# Fitting a minibinder to an RNA 2',3'-cyclic phosphodiesterase

The surface this binder covers is built mostly from strands and the loops beside them. It offers aromatic rings to pack against, threonines and backbone groups for hydrogen bonds, and many arginines, with an occasional acidic residue among them. It belongs to an RNA 2',3'-cyclic phosphodiesterase from an unclassified Chloroflexota bacterium, and the sequence shown may be just one domain of that protein.

Target sequence: MAKEPTEELRLFVACELPDDVRQALGRLQDDLRRLGASRLRWVRPEGIHVTLKFLGAVEASRVEKITSALAAAVEPFELRLRPAEVGGFGGARLRVVWVGLEGDIEALASLAKRVDRALRPLGFPREGRPFAAHLTLARVPDLVPSEERQQLAGLIERYRPPPLPSMILREVYLMRSILGPGGSVYQRLASFPREA

The binder has 78 residues and meets the target with three helices and the loops that join them.

Starting design: MTKKERKEKMKILQKLLDELYKAIGNPPNDPEDTPEANAKVWNLFSDEELDALEKEKREMLKEIDALGEKKEKRRKKQ

Predicted starting complex, target first:
């Protein structure tokens, strides 16, 4: 049975990272693996984004209205950001490894708020969580024992990454997530601001 | 817990995990990170371990919210 014309798409709104930043994050992940971060589930570098809003499952017929709302909401912008410190969530029972973002964080949070506001009239719920500017590198599976997680948390706390490249972000994308046998892949549906 | 109650616990755990992925801003791209694969792992846990796991996931969501609130306060004071 082929896909129906009313197929739902899994959508989100995000900024993509430049290739040099993605490659640097990949090397950082390799460094952490060599230092003893075994049994983690690593986010593939091509899948690391700055996500502004998740839309969830959306009928394909709604994409045009979403695109129009985002086109009206996203004016030309320039965000100067740098991946900086490595950290973790979960304290001594480490669960997530991330890289913090520094730079135009206020402008980034404002952009996320504008996107959220623009999509509310279309029926998308208001974001309830404060925007936290970070990039997820890995998560720790539930099977990893508590003692191993404590050891890893200590490693992360002491780790000092090499200098990472700065980036300038000028585009927001409407993205589709497609689950396949090798994991999720991402498709750009539209970019903003629109070209004149 | 009964078998039915354990199954309901696993649904709660998956919902918390989905909320975590939304909060950290990266959709899962690991083929072994599916509800079915996670349920197989969680079946290896005792009732007490499942309860502890739920508590850990809820505490982590609070930690993420606290980080976001700190950045908002710094932003507003500038």
């Amino acid at each position: 049975m082929a896909k129906e014309p009313t197929e739902e798409l899994r959508l989100f709104v995000a900024c993509e990272l430049p290739d040099d930043v993605r490659q640097a994050l990949g090397r950082l992940q390799d460094d952490l693996r060599r230092l003893g971060a075994s049994r983690l589930r690593w986010v593939r570098p091509e899948g690391i984004h700055v996500t502004l809003k998740f839309l969830g499952a959306v009928e394909a017929s709604r994409v045009e209205k979403i695109t129009s709302a985002l086109a009206a909401a996203v004016e030309p912008f320039e965000l100067r950001l740098r991946p900086a410190e490595v950290g973790g969530f979960g304290g001594a029972r480490l669960r997530v490894v991330w890289v913090g973002l520094e730079g135009d964080i206020e402008a980034l949070a404002s952009l996320a708020k504008r996107v959220d506001r623009a999509l509310r009239p279309l029926g998308f719920p208001r974001e309830g969580r404060p925007f936290a500017a970070h990039l997820t590198l890995a998560r720790v599976p539930d099977l990893v024992p508590s003692e191993e997680r404590q050891q890893l948390a200590g490693l992360i706390e002491r780790y000092r990454p090499p200098p990472l490249p700065s980036m300038i972000l000028r585009e927001v994308y409407l993205m589709r997530s497609i689950l396949g046998p090798g994991g999720s892949v991402y498709q750009r549906l539209a970019s903003f601001p629109r070209e004149a | 817990m009964t078998k039915k109650e354990r199954k309901e616990k696993m649904k709660i755990l998956q919902k918390l995990l989905d909320e975590l992925y939304k909060a950290i801003g990266n959709p899962p791209n690991d083929p072994e990170d599916t509800p079915e694969a996670n349920a197989k792992v969680w079946n290896l846990f005792s009732d007490e371990e499942l309860d502890a796991l739920e508590k850990e996931k809820r505490e982590m969501l609070k930690e993420i919210d606290a980080l976001g609130e700190k950045k908002e306060k710094r932003r507003k004071k500038q």

Every structure and binding effect here comes from computation, and none from measurement. Each variant is made from the best design so far and compared with it.

## Variant 1: N26->L

Q: Binder N26, in the loop after helix 1, rests against target T136. Would the N26->L variant hurt the binder's predicted grip on the target?

A: Yes, it is predicted to weaken binding. Leucine is about the size of asparagine but lacks its hydrogen-bonding amide. The variant has no reliable modelled placement on the target, so contacts cannot explain the loss. We keep the starting design.

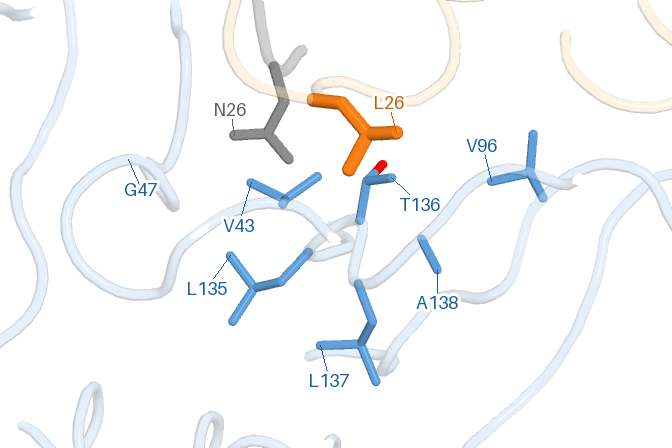
N26->L laid onto the earlier pose, with the old side chain gray, the new one orange, and target residues including V43, V96 and T136 blue. These views use one predicted model apiece and draw its polar contacts as dashes; the text follows the consensus of the predictions, so the two can differ.

## Variant 2: N29->R, W42->K and E69->M

Q: Binder loop residue N29 touches target S184, W42 in helix 2 hydrogen-bonds to target D142, and E69 in helix 3 lies against target P130. How would N29->R, W42->K and E69->M change the interaction?

A: They are predicted to weaken it greatly, leaving the binder's position uncertain. All three make the binder more positive, which may suit an arginine-rich surface poorly, but we cannot blame any one of them. None is kept.

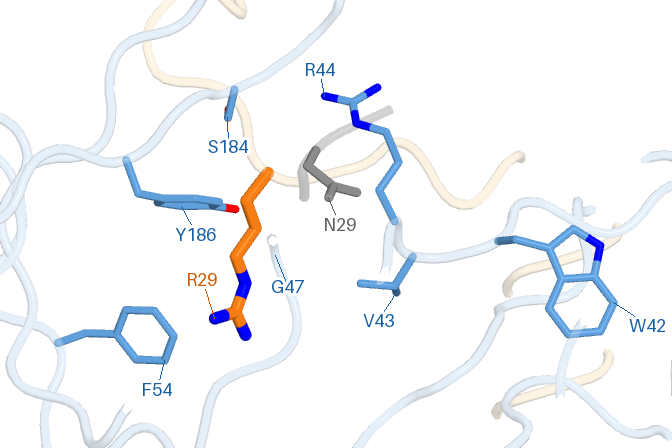
N29->R laid onto the earlier pose, with target V43, R44, S184 and Y186.

## Variant 3: K22->Q, D30->G and L61->K

Q: Binder K22 in helix 1 leans on target F54, loop residue D30 forms salt bridges with target R41 and R139, and L61 in helix 3 contacts target R129. Would the variant with K22->Q, D30->G and L61->K bind better or worse than the best design so far?

A: Far worse, the prediction says, and no dependable complex emerges. Glycine might loosen the loop, lysine might repel target R129, and glutamine might cover target F54 less well. These possibilities cannot be separated here, and the starting design stays.

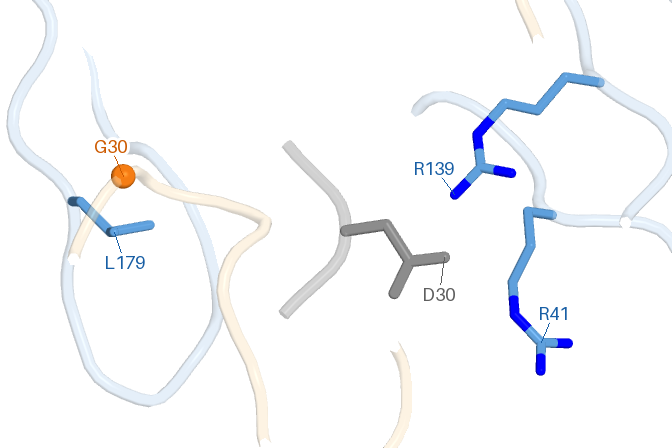
D30->G laid onto the earlier pose, with target R41, R139 and L179.

## Variant 4: G25->H, N29->E and R75->N

Q: In the binder's first loop, G25 makes a backbone hydrogen bond to target T51 and N29 touches target S184. In helix 3, R75 rests on target E106. How does the variant with G25->H, N29->E and R75->N bind compared with the best design so far?

A: It is computed to bind much more weakly, with no trustworthy arrangement to inspect. Glycine allows close approaches and unusual backbone angles, so histidine may fit badly, though either of the other edits could be responsible. We discard all three.

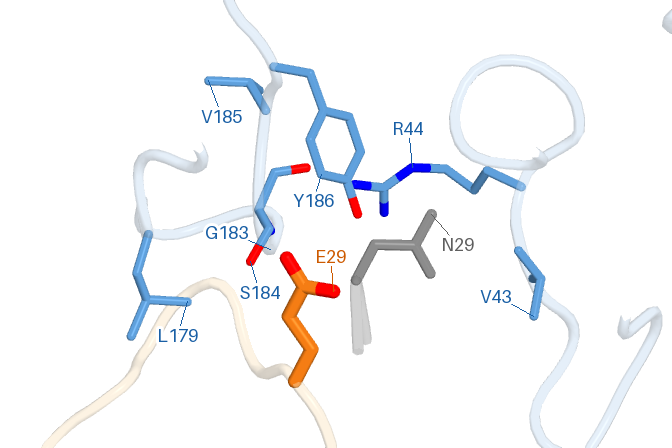
N29->E laid onto the earlier pose, with target L179, S184 and Y186.

## Variant 5: M60->L, G68->A and K71->Q

Q: Along binder helix 3, M60 nestles against target F89, R95 and V96, G68 grazes target P130, F131 and A132, and K71 hydrogen-bonds to the backbone of target A133. Weaker or stronger: the binder with M60->L, G68->A and K71->Q?

A: Much weaker, by prediction, and its placement is unresolved. The added methyl group at binder position 68 could crowd the neighbouring target loop, but no variant tests that edit alone. The starting design remains our reference.

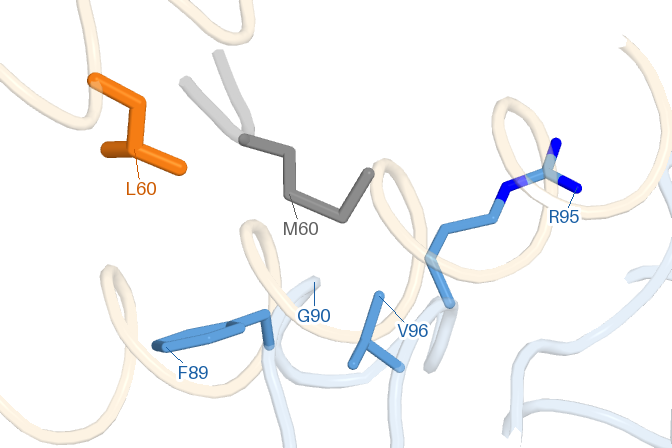
M60->L laid onto the earlier pose, with target F89, G90, R95 and V96.

## Variant 6: N26->L, L67->Y and K71->Q

Q: Binder loop residue N26 contacts target T136. In helix 3, L67 sits against target F89 and K71 bonds to the backbone of target A133. What do N26->L, L67->Y and K71->Q do to the predicted affinity?

A: They raise it greatly, and all three are carried forward. Binder L26 now meets target V43, T136 and R139, while Y67 spans target F89, W98 and A132. Binder Q71 keeps the backbone hydrogen bond and lies against target I105 and A133. Binder P27 loses its contact with target F54.

Broader packing is a plausible reason for the gain, but the credit belongs to the set. Notice that N26->L loses when made alone, and that K71->Q also appears in a losing trio. An edit's value can depend on its company.

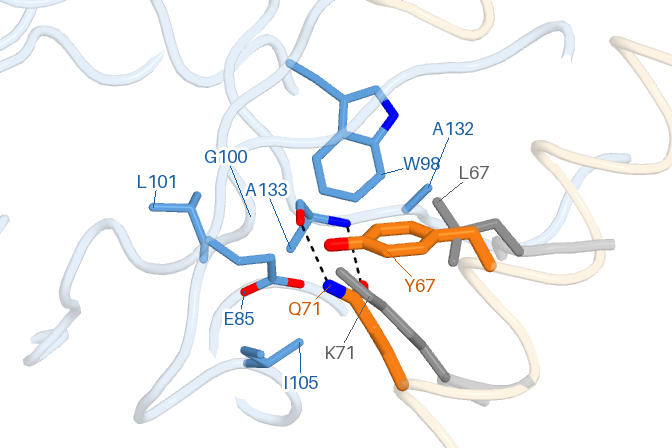
L67->Y and K71->Q, with target W98, I105, A132 and A133.

## Variant 7: D30->V

Q: In this new best design, binder loop residue D30 only brushes target R41, R139 and S184. Would the D30->V variant hurt the modelled grip?

A: Yes, it is predicted to weaken binding severely, so D30 stays. No convincing bound structure results, and the faint old contacts hardly explain so large a loss. Perhaps valine, which is nonpolar and branches right beside the backbone, disfavors the shape of this polar loop.

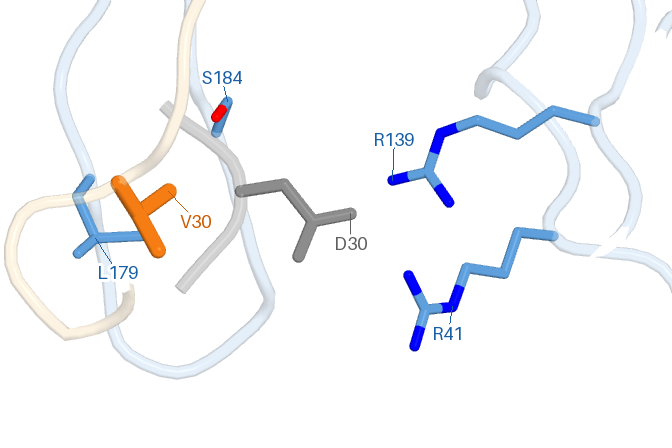
D30->V laid onto the earlier pose, with target R41, R139, L179 and S184.

## Variant 8: Y67->R

Q: Binder Y67 in helix 3 lies across target F89, W98 and A132. How would Y67->R change the interaction?

A: It is expected to weaken it sharply, and the new contacts cannot be read with confidence. Both leucine and tyrosine can pack at this largely nonpolar patch, so a flexible, charged arginine is probably a poor match. We keep Y67.

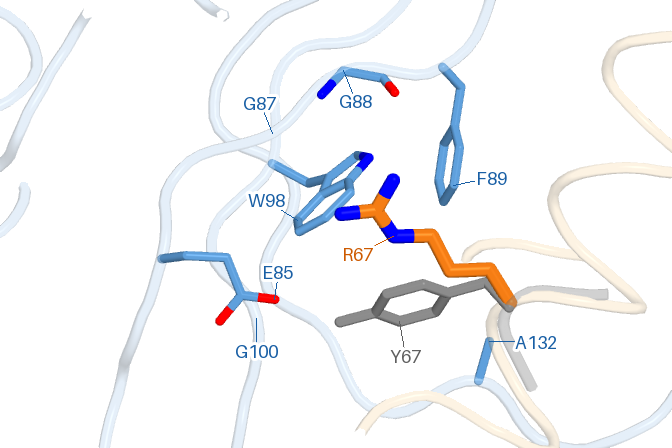
Y67->R laid onto the earlier pose, with target E85, F89, W98 and A132.

## Variant 9: Y21->V

Q: Binder Y21 in helix 1 rests against target R139. Would the Y21->V variant bind better or worse than the best design so far?

A: Better, according to the prediction, and V21 is carried forward. The valine scarcely reaches target R139, but binder I24 now packs against that arginine, and binder L44 gains contact with target L143. Removing the bulky ring may let other side chains settle closer.

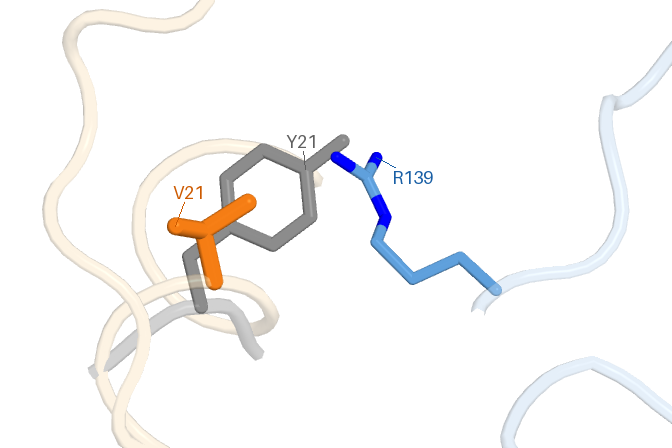
Y21->V, with target R139.

## Variant 10: M60->L

Q: Binder M60 in helix 3 contacts target F89, R95 and V96. With M60->L as its only edit, how does this variant bind compared with the best design so far?

A: It is modelled to bind more tightly, and L60 is carried forward. Leucine keeps target F89 and R95 but gives up V96, so the contacts alone do not explain the gain. Its lower flexibility may make it cheaper to hold in place. The result also suggests that the loss in variant 5 comes from the accompanying edits or the different background.

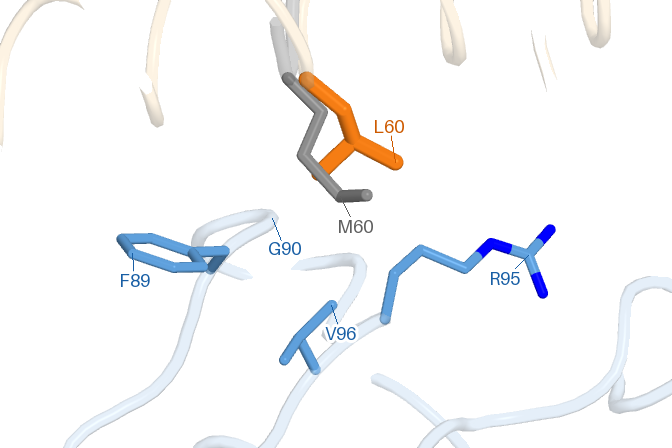
M60->L, with target F89, G90, R95 and V96.

## Variant 11: D30->R

Q: Binder loop residue D30 now forms a salt bridge with target R41. Weaker or stronger: the binder with D30->R?

A: Neither; predicted binding is about the same, and we keep D30. The new arginine sits near the like charge of target R139. Binder E32 and D33 lose their salt bridges to target R41, and binder N29 loses a hydrogen bond to target S177, while binder P31 gains contact with target G183.

Those changes do not explain an even result. Negative charge seems dispensable at position 30 in this design, so the trouble with valine may lie in its shape or lack of polarity.

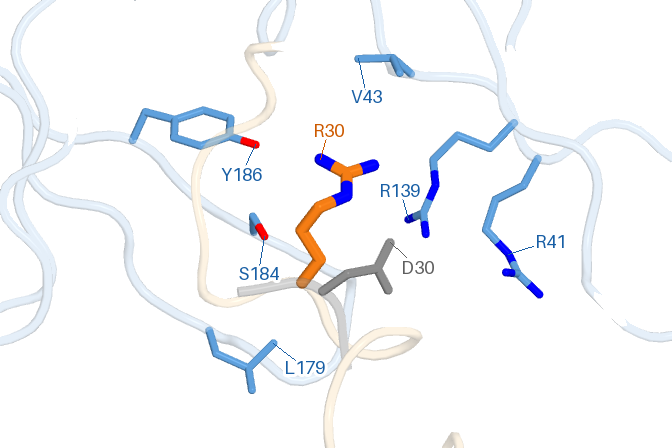
D30->R, with target R41, R139, L179 and S184.

## Variant 12: K22->M

Q: Binder K22 in helix 1 lies against target F54. What does K22->M do to the computed affinity?

A: It lowers it greatly, so K22 stays. Methionine still touches target F54, but binder I24 loses target F89, and binder E56 loses its salt bridge to target R149. Binder W42 trades its hydrogen bond to target D142 for simple packing. Such scattered changes suggest that the binder sits differently even though the local contact survives.

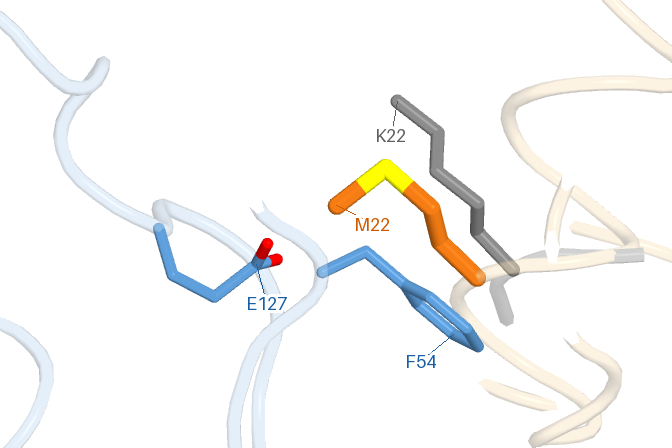
K22->M, with target F54 and E127.

## Variant 13: E19->Y

Q: Binder E19 in helix 1 makes a salt bridge with target R129. Would the E19->Y variant hurt the expected grip?

A: Yes, predicted binding falls steeply, and the binder cannot be placed reliably. Tyrosine is bulkier and has no negative charge to offer the arginine, so losing the charge pair is a likely cause. We keep E19.

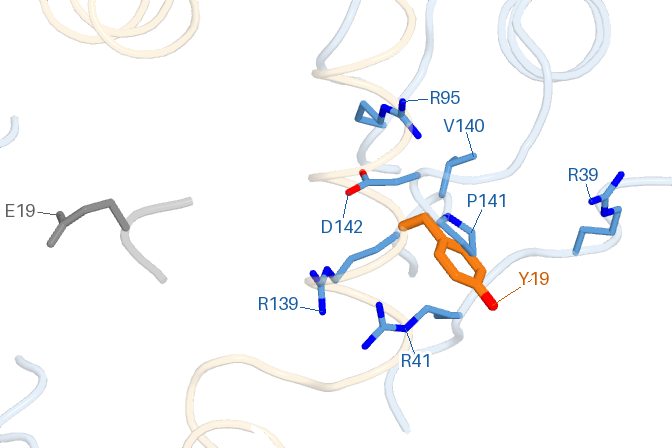
E19->Y laid onto the earlier pose, with target R39, R41, R139 and D142.

## Variant 14: A23->L

Q: Binder A23 in helix 1 makes only glancing contact with target R129 and H134. How would A23->L change the interaction?

A: It is predicted to weaken it greatly, and A23 stays. Leucine does pack against target R129, and binder E56 and Q71 gain contacts with target R93 and I105, respectively. However, binder I24 loses target F89, and binder G25 loses its backbone hydrogen bond to target T51. The larger side chain probably pushes its neighbours out of place.

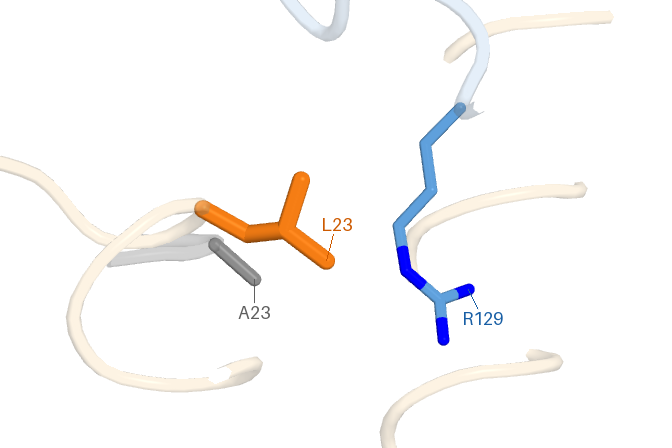
A23->L, with target R129.

## Variant 15: L60->R

Q: Binder L60 in helix 3 sits against target F89 and R95. Would the L60->R variant bind better or worse than the best design so far?

A: Far worse, by prediction, with no credible complex to examine. Methionine and leucine both supply nonpolar packing here, whereas arginine would probably bring positive charge close to target R95. We keep L60.

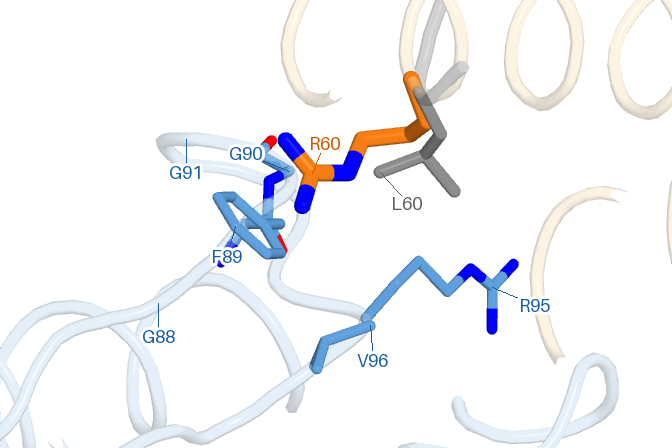
L60->R laid onto the earlier pose, with target F89, R95 and V96.

## The design with Y21->V, N26->L, M60->L, L67->Y and K71->Q

The best design overall is variant 10, which carries these five edits. It is predicted to bind far better than the starting design, and its interface is modelled with confidence.

Final design: MTKKERKEKMKILQKLLDELVKAIGLPPNDPEDTPEANAKVWNLFSDEELDALEKEKRELLKEIDAYGEKQEKRRKKQ

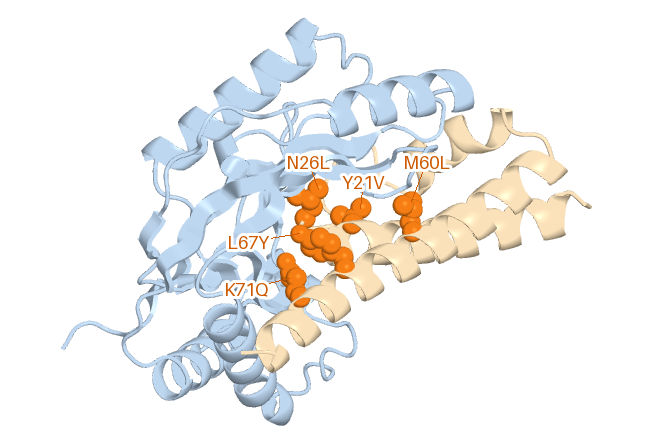
The whole final complex, with the target pale blue, the binder pale orange, and the side chains that differ from the start as orange spheres.

## What does this target want from a binder?

The predictions favor nonpolar packing around target F89, supplied by binder I24, L60, I64 and Y67. Leucine does better than methionine at position 60. Tyrosine at 67, which also reaches target W98, is favored as part of a set with binder L26 and Q71.

Where helix 1 runs into the loop, they favor valine over tyrosine at binder position 21, lysine over methionine at 22, and a small alanine at 23. Binder I24 and G25 make backbone hydrogen bonds here, the first to target H134 and T136 and the second to target T51.

Around this packing, the favored design pairs charges: binder E19 and D65 with target R129, binder E32 and D33 with target R41, binder E56 with target R95 and R149, and binder K57 with target D142. Binder position 30 accepts aspartate or arginine.

The predictions argue against arginine at binder positions 60 and 67, valine at 30, tyrosine at 19, and extra bulk at 23, where a new contact appears to come at the expense of the neighbouring ones.